# Fitting a nanobody to an aromatic face of a DUF1566 protein

The surface this nanobody covers is a stretch of β-strands, rich in aromatic side chains and bordered by loops. It belongs to a DUF1566 domain-containing protein from Betaproteobacteria.

Target sequence: MTARESIISQLAEGEVYIGSITNADGAGHHVILLPGDVEKTWTEAMKWAKEAGGDLPNRVEQALLYANHSDRFKKDWYWSNQKDEDGFAWYQYFLNGSQSGISQYYRLRAVAVRRLPIQ

Starting nanobody: EVQLVESGGGLVQPGGSLRLSCAASGFTLSKNIMSWVRQAPGKGLEWIGRILPEGSTDYNPSLQSLVTISRDNSKNTLYLQMNSLRAEDTATYYCARGEGPDHSYDYWGQGTTVTVSS

Folding the sequences together gives this model.
Amino acid sequence: MTARESIISQLAEGEVYIGSITNADGAGHHVILLPGDVEKTWTEAMKWAKEAGGDLPNRVEQALLYANHSDRFKKDWYWSNQKDEDGFAWYQYFLNGSQSGISQYYRLRAVAVRRLPIQ
Amino acid sequence: EVQLVESGGGLVQPGGSLRLSCAASGFTLSKNIMSWVRQAPGKGLEWIGRILPEGSTDYNPSLQSLVTISRDNSKNTLYLQMNSLRAEDTATYYCARGEGPDHSYDYWGQGTTVTVSS
């Protein structure tokens, strides 16, 4: 059984294998979408995702989710786990894939992912 | 200090057009959800629409054919273009920082008055 086949065979109910990301240095991870789609402030969403056993997607993962899995999401604004240097939290608009920073006190949608190393 | 200052109101004839401005200071306008809201004499607040940082807009369905929200981020200024004005559009117009009709606004301007009369 391959590492990929093993991961897919062990997904919990409602989890979705999204794909993998490999960086220029060769390090990478598998991305697994967790169940749930909620509306929260950025800080609440970060906590919610951690309690769900994962994290908010980073901006690269959001781009992958939009590019290859957009039909799984509402055409709405979704939090990432990243802030810019001025403290604004990044989000992605899943209608068109645009990303921008916004005050973290707004309530946007959130989903959670978990990451597994590529071995 | 956060400030919002509306301008561009005045007397306009029915069928006319008007562009209102809202100069923001003390915060970055393009990093916040910004709304236009109006209040006709003796009436409650009516949400007109909003603009988000990535540039998408969302409008009160009853007004969406009559109004356009835009901004100039280099001037930190929000705009409301209004067309085909009617007497019922007579109101004080406010820009506000906040998410829209079901959410609190945390900062308001003092408003600019539009009177539609022949």

Every structure and outcome here reflects a computed view of the interface, not a laboratory measurement. Residues are numbered sequentially along each chain, not by an antibody scheme. Each round mutates the binder and compares it with the baseline, the best design so far.

## The CDR1 and CDR2 loops

True or false: would Asp58→Tyr cost the binder some of its binding? True, predicted binding falls. Asp58, in CDR2, has no stable partner on the target, yet with tyrosine there the nanobody cannot be placed reliably. The contacts do not explain the loss, and aspartate stays.

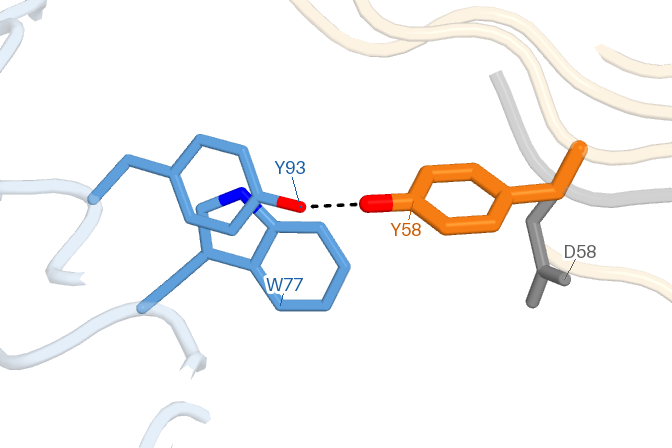
Asp58→Tyr, with the old side chain in gray, the new one in orange and the target's Trp77 and Tyr93 in blue. Each close-up shows one of several predicted models, with close polar atoms joined by dashes; the text follows the consensus of the predictions, so the two can differ.

Does the Asn32→Met variant bind more tightly than the baseline? No, it is predicted to bind about as tightly. In CDR1, Asn32 hydrogen-bonds to the target's Tyr106 and rests against it, whereas methionine leans on the target's Ser103. The exchange appears even, and it is not kept.

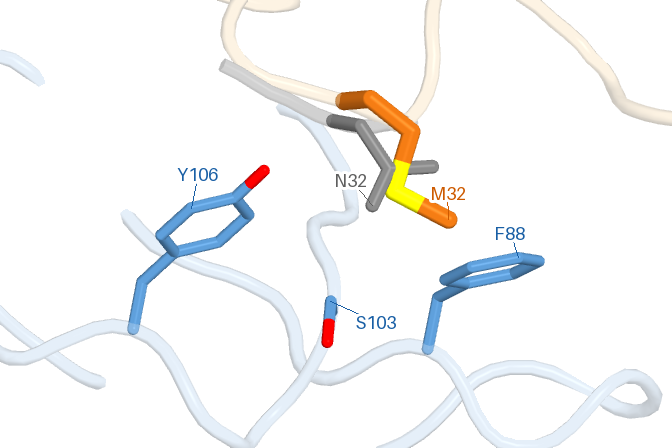
Asn32→Met with the target's Phe88, Ser103 and Tyr106.

Does Leu52→His/Pro53→Leu/Ser56→Met impair binding? Yes, modelled binding weakens, so the set is dropped. These CDR2 residues cover the target's strands: Leu52 meets its Trp77, Pro53 its Tyr91 and Ile102, and Ser56 its Tyr93. The variant has no dependable pose, and no single mutation can be blamed.

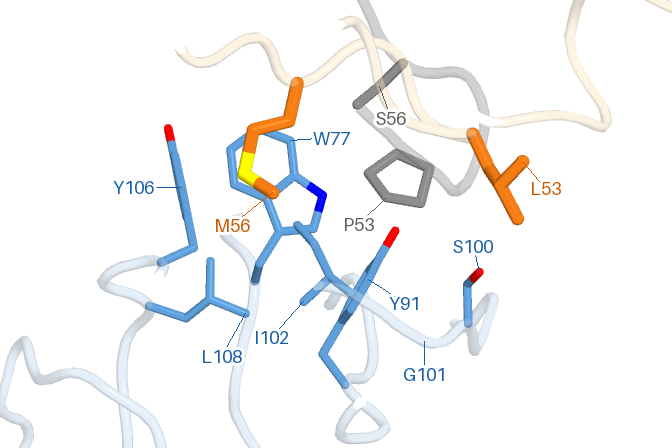
Pro53→Leu/Ser56→Met among target residues including Trp77, Tyr91 and Ile102.

What does Leu52→Trp do to binding? It greatly enhances predicted binding and becomes the baseline. Leucine reaches only the target's Trp77, while tryptophan also reaches its Tyr91, Ile102 and Leu108. The broad indole ring probably covers a hydrophobic patch that leucine is too small to span.

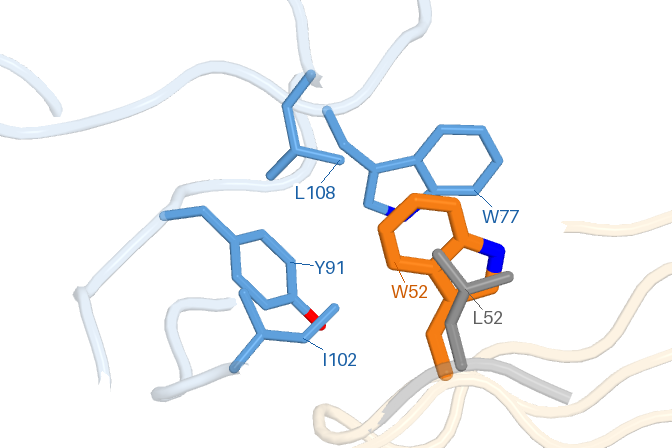
Leu52→Trp with the target's Trp77, Tyr91, Ile102 and Leu108.

## Around the CDR3 loop and its neighbours

Is His103→Phe harmful or helpful to the complex? Neither, it is computed to be roughly neutral. Neither ring at this CDR3 position makes lasting contact with the target, so the added hydrophobicity likely goes unused. Histidine remains.

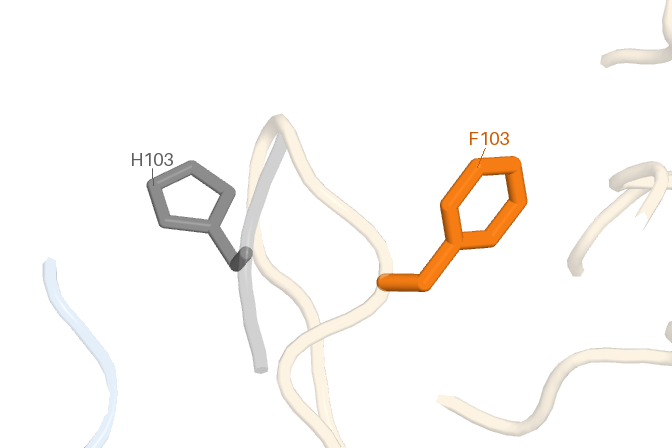
His103→Phe, with the old binder laid onto the new pose and no target residue near enough to draw.

True or false: would Pro53→Ile cost binding? True, and the predicted loss is large. Proline sits against the target's Tyr91 and Ile102, but with isoleucine the docking becomes uncertain. Proline's compact ring may both fit this spot and hold CDR2 in shape, and it stays.

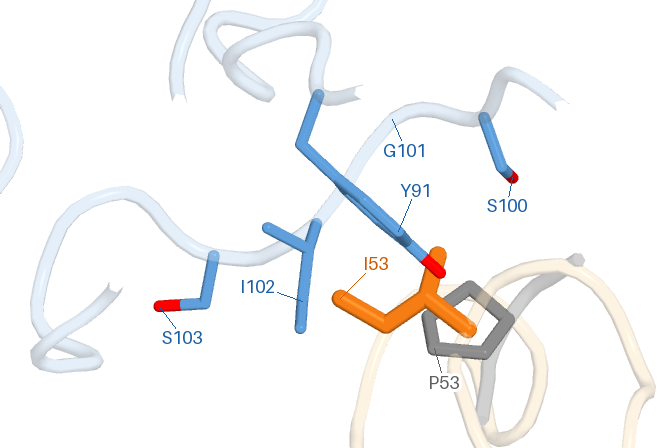
Pro53→Ile laid onto the earlier pose, near the target's Tyr91, Gly101 and Ile102.

Does Lys31→Tyr/Asn32→Ile/Asp58→Val bind more tightly than the baseline? No, it is expected to bind far less tightly and is discarded. Lys31 forms a salt bridge with the target's Asp84, lies along its Phe88 and shares a backbone hydrogen bond with its Ser103. The mutations remove that charge, the Asn32 amide that bonds to the target's Tyr106, and an aspartate that grazes its Trp77. No clear pose emerges, and the effects cannot be separated.

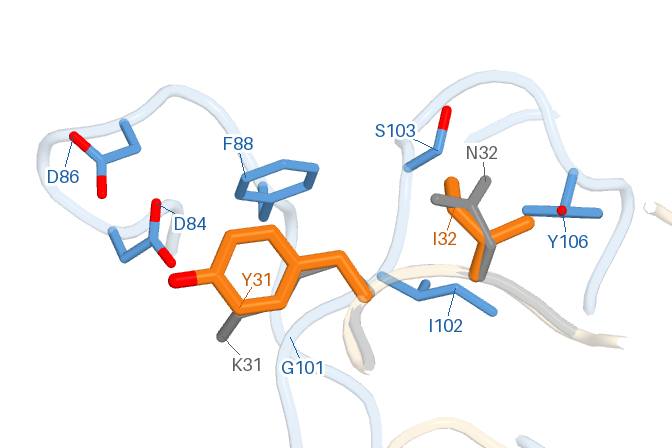
Lys31→Tyr/Asn32→Ile laid onto the earlier pose, near the target's Asp84, Phe88, Ser103 and Tyr106.

Does Ser30→His impair binding? No, predicted binding is left about intact. Serine and histidine both merely brush the target's Gly101, which suggests that this position lies at the margin of the interface. The baseline is unchanged.

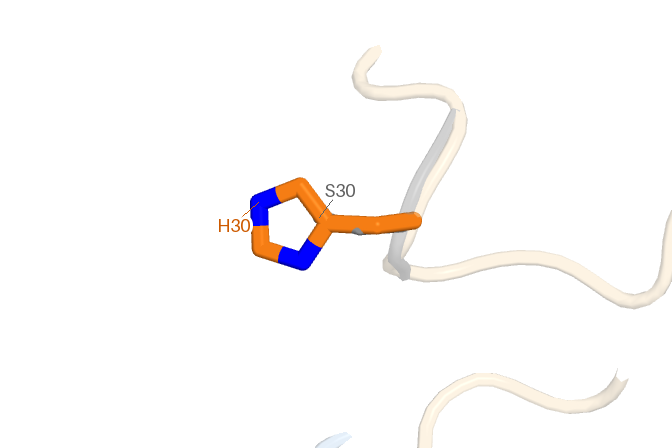
Ser30→His, with no target residue close enough to draw.

What does Glu99→Leu do to binding? It impairs predicted binding, so glutamate stays. In CDR3, Glu99 rests against the target's Tyr106, which leucine only skims. A more hydrophobic side chain seems to gain nothing if its shape keeps it off the ring.

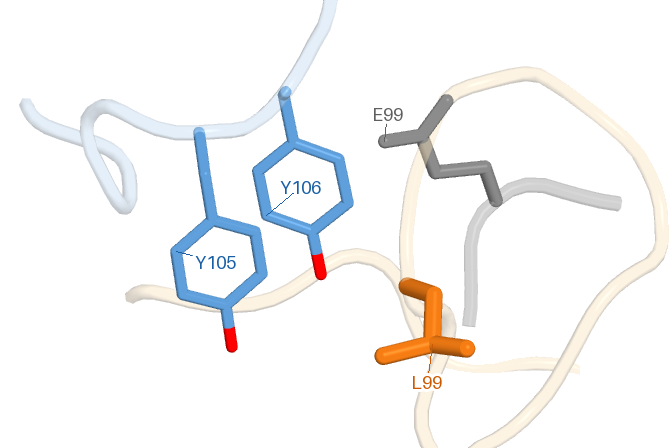
Glu99→Leu, with the old binder laid onto the new pose, beside the target's Tyr105 and Tyr106.

## The acidic loop and the hydrophobic strands

Is Lys31→Arg harmful or helpful? Harmful, according to the prediction, and lysine is kept. Arginine retains the contacts with the target's Asp84 and Phe88 and adds a salt bridge to its Asp86, but the backbone hydrogen bond to its Ser103 disappears. The extra charge pair may be worth less than a well-seated CDR1 backbone.

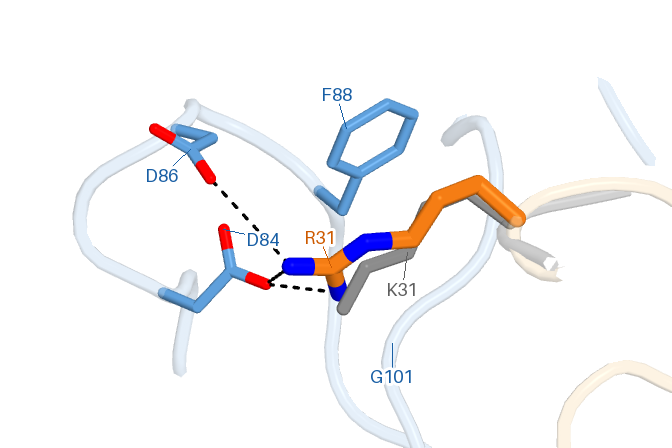
Lys31→Arg with the target's Asp84, Asp86 and Phe88.

True or false: would Trp52→Ile cost binding? True, predicted binding drops sharply. Tryptophan spans the target's Trp77, Tyr91, Ile102 and Leu108, while the isoleucine variant finds no convincing placement. As with leucine, hydrophobicity apparently cannot substitute for a wide, flat ring. Tryptophan stays.

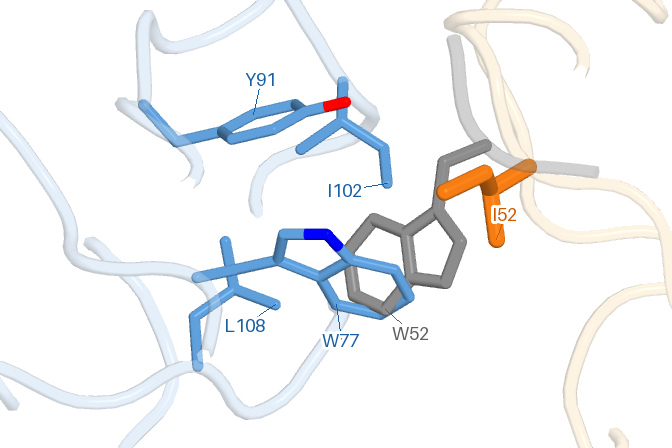
Trp52→Ile with the target's Trp77, Tyr91, Ile102 and Leu108.

Does Lys31→Phe/Asn32→Ala/Pro53→Tyr tighten binding? No, modelled binding is much weaker, and the set is dropped. It removes the side chains that bond to the target's Asp84 and Tyr106, and puts a bulky ring where proline meets its Tyr91 and Ile102. The resulting pose is uncertain, and any of these changes could contribute.

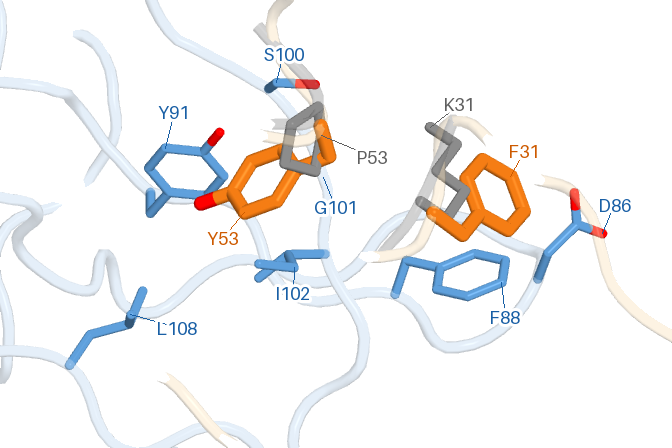
Lys31→Phe/Pro53→Tyr laid onto the earlier pose, near the target's Phe88, Tyr91 and Ile102.

Does Trp52→Glu/Arg97→Leu/Glu99→Tyr impair binding? Yes, severely in the prediction, so the baseline stands. Arg97 grazes the target's Tyr106 and Glu99 leans on it, but the variant gives no reliable complex to compare. Replacing tryptophan with a charge on the hydrophobic patch is a plausible cause, though this round does not isolate it.

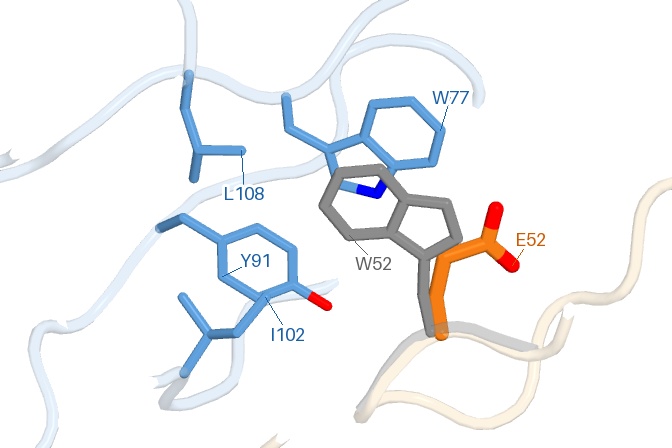
Trp52→Glu with the target's Trp77, Tyr91, Ile102 and Leu108.

What does Ile33→Trp/Ser56→Ala/Asp58→Tyr do to binding? It greatly reduces predicted binding and is discarded. Ile33 nestles against the target's Ile102 and Tyr106, Ser56 meets its Tyr93, and Asp58 brushes its Trp77. Tryptophan may be too large for position 33, but with several changes and no settled pose, that remains a guess.

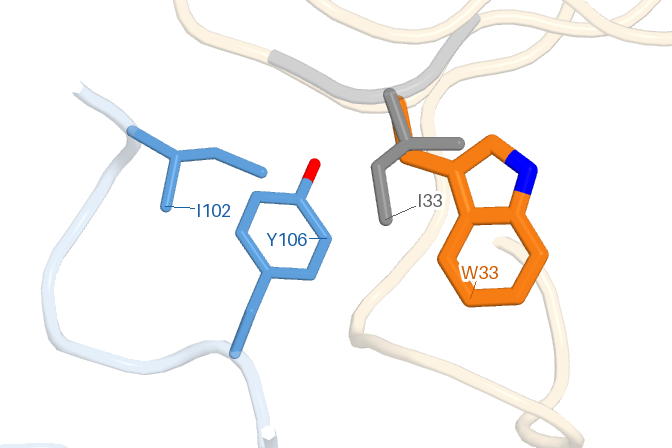
Ile33→Trp with the target's Ile102 and Tyr106.

Is Ile33→Asp harmful or helpful? It is predicted to be very harmful. Besides touching the target's Ile102 and Tyr106, Ile33 hydrogen-bonds to that tyrosine through its backbone. With aspartate the nanobody no longer docks convincingly, probably because burying a carboxylate against these side chains is costly. Isoleucine remains.

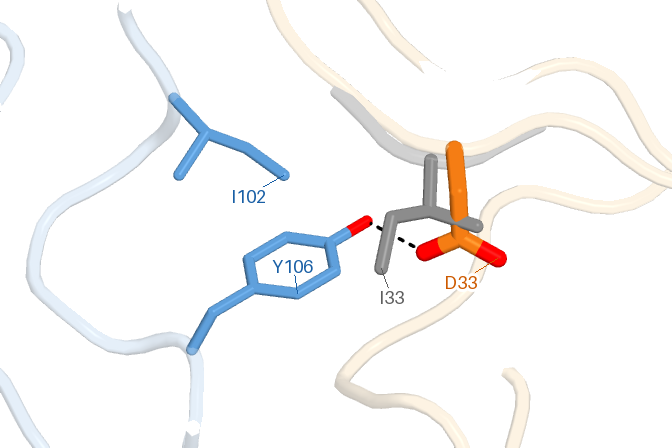
Ile33→Asp with the target's Ile102 and Tyr106.

## The aromatic flanks

True or false: would Asn32→Tyr/Asp58→Tyr/Gly100→Ile cost binding? False, predicted binding improves, and all three mutations enter the baseline. Tyr32 gives up asparagine's hydrogen bond but lies against the target's Phe88, Ser103 and Tyr106. Tyr58 rests on the target's Trp77 and hydrogen-bonds to its Tyr93, while Ile100, like glycine before it, makes no lasting contact. Tyr58 was unfavorable alone in the starting design, so its effect may depend on neighbours such as Trp52.

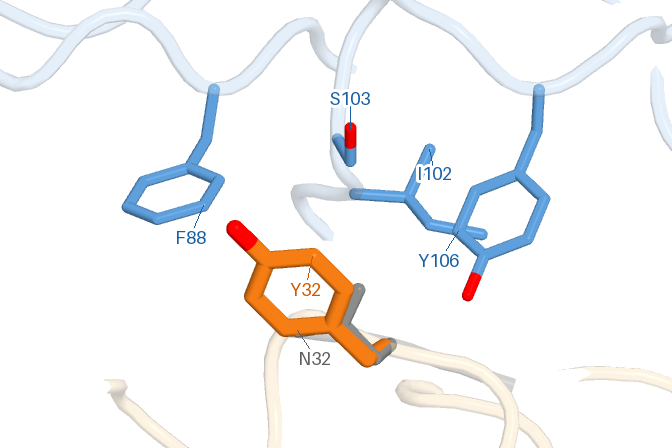
Asn32→Tyr with the target's Phe88, Ser103 and Tyr106.

Does Lys31→Asn bind more tightly than this baseline? No, far less tightly by prediction, so lysine stays. Here Lys31 no longer shows its salt bridge, but it still lies along the target's Phe88 and bonds to the backbone of its Ser103. Asparagine leaves the pose in doubt, suggesting that lysine's long aliphatic stem matters in its own right.

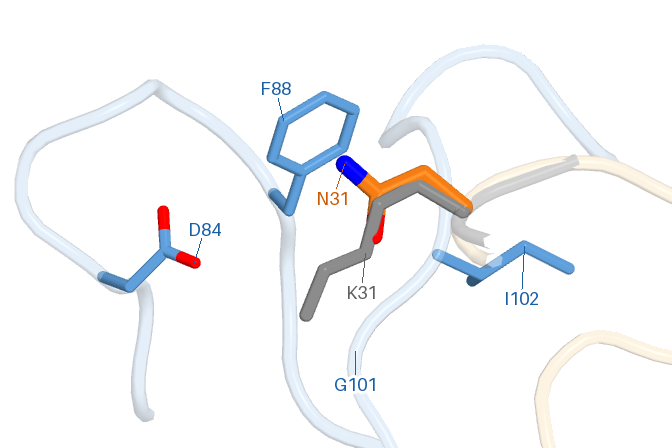
Lys31→Asn laid onto the earlier pose, near the target's Asp84 and Phe88.

Does Tyr32→Asn impair binding? Yes, predicted binding weakens, and tyrosine is kept. Asparagine regains its hydrogen bond to the target's Tyr106 but loses touch with its Phe88 and Ser103. This reversal isolates a contribution from Tyr32, probably through its wider coverage.

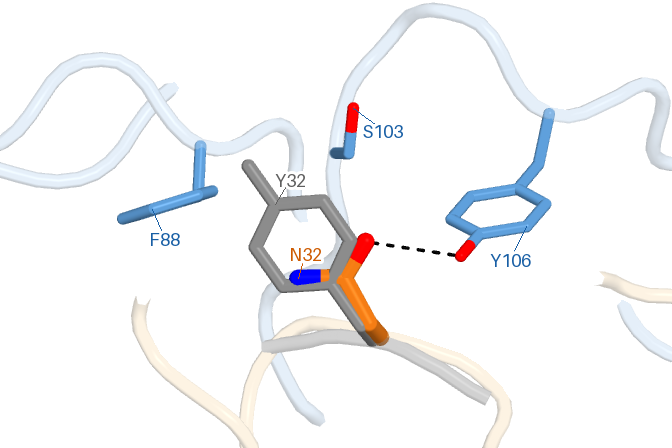
Tyr32→Asn with the target's Phe88, Ser103 and Tyr106.

What does Lys31→Arg/Trp52→Ser/Glu54→Asp do to binding? It strongly impairs predicted binding and is dropped. Arg31 keeps lysine's contacts and adds the target's Asp84 and Gly101. Asp54 preserves glutamate's hydrogen bonds to the target's Trp77 and Tyr91, trading contact with its Ser98 for a backbone bond to its Ser100. Ser52, however, reaches only the target's Trp77, and the binder's Tyr58 loses its partners. The new contacts seem unable to offset the lost aromatic packing, though no mutation is tested alone here.

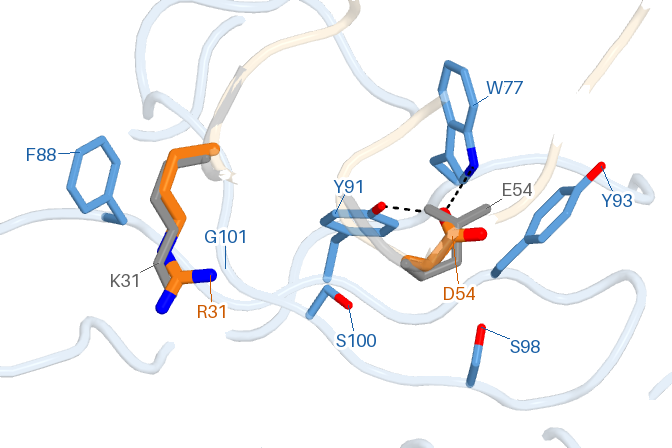
Lys31→Arg/Glu54→Asp among target residues including Trp77, Phe88, Tyr91 and Tyr93.

## The whole interface

The best design carries Asn32→Tyr/Leu52→Trp/Asp58→Tyr/Gly100→Ile. Its interface is modelled with confidence, and it is predicted to bind far better than the starting nanobody.

Final sequence: EVQLVESGGGLVQPGGSLRLSCAASGFTLSKYIMSWVRQAPGKGLEWIGRIWPEGSTYYNPSLQSLVTISRDNSKNTLYLQMNSLRAEDTATYYCARGEIPDHSYDYWGQGTTVTVSS

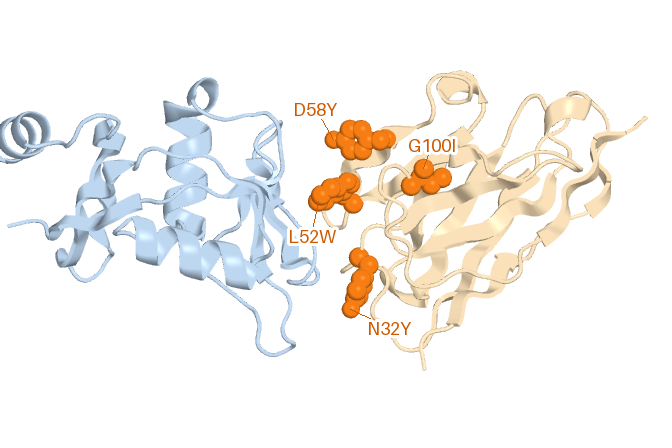
The final complex, with the target pale blue, the binder pale orange and side chains that differ from the start as orange spheres.

The predictions favor a binder that covers this face with CDR1 and CDR2. In CDR2, they favor tryptophan at 52 across the hydrophobic strands and a compact proline at 53. Glu54, Ser56 and Tyr58 add hydrogen bonds or packing, although their separate benefits are unproven, as is that of Ile100. In CDR1, they favor lysine at 31 along the target's Phe88, tyrosine at 32 reaching from that ring to its Tyr106, and a hydrophobic isoleucine at 33.

The changes tried at binder positions 30 and 103 make little predicted difference, while glutamate is preferred to leucine at 99. The predictions argue against shrinking Trp52, replacing Pro53 with something bulkier, putting a negative charge at 33, or exchanging Lys31, even for an arginine that offers another salt bridge.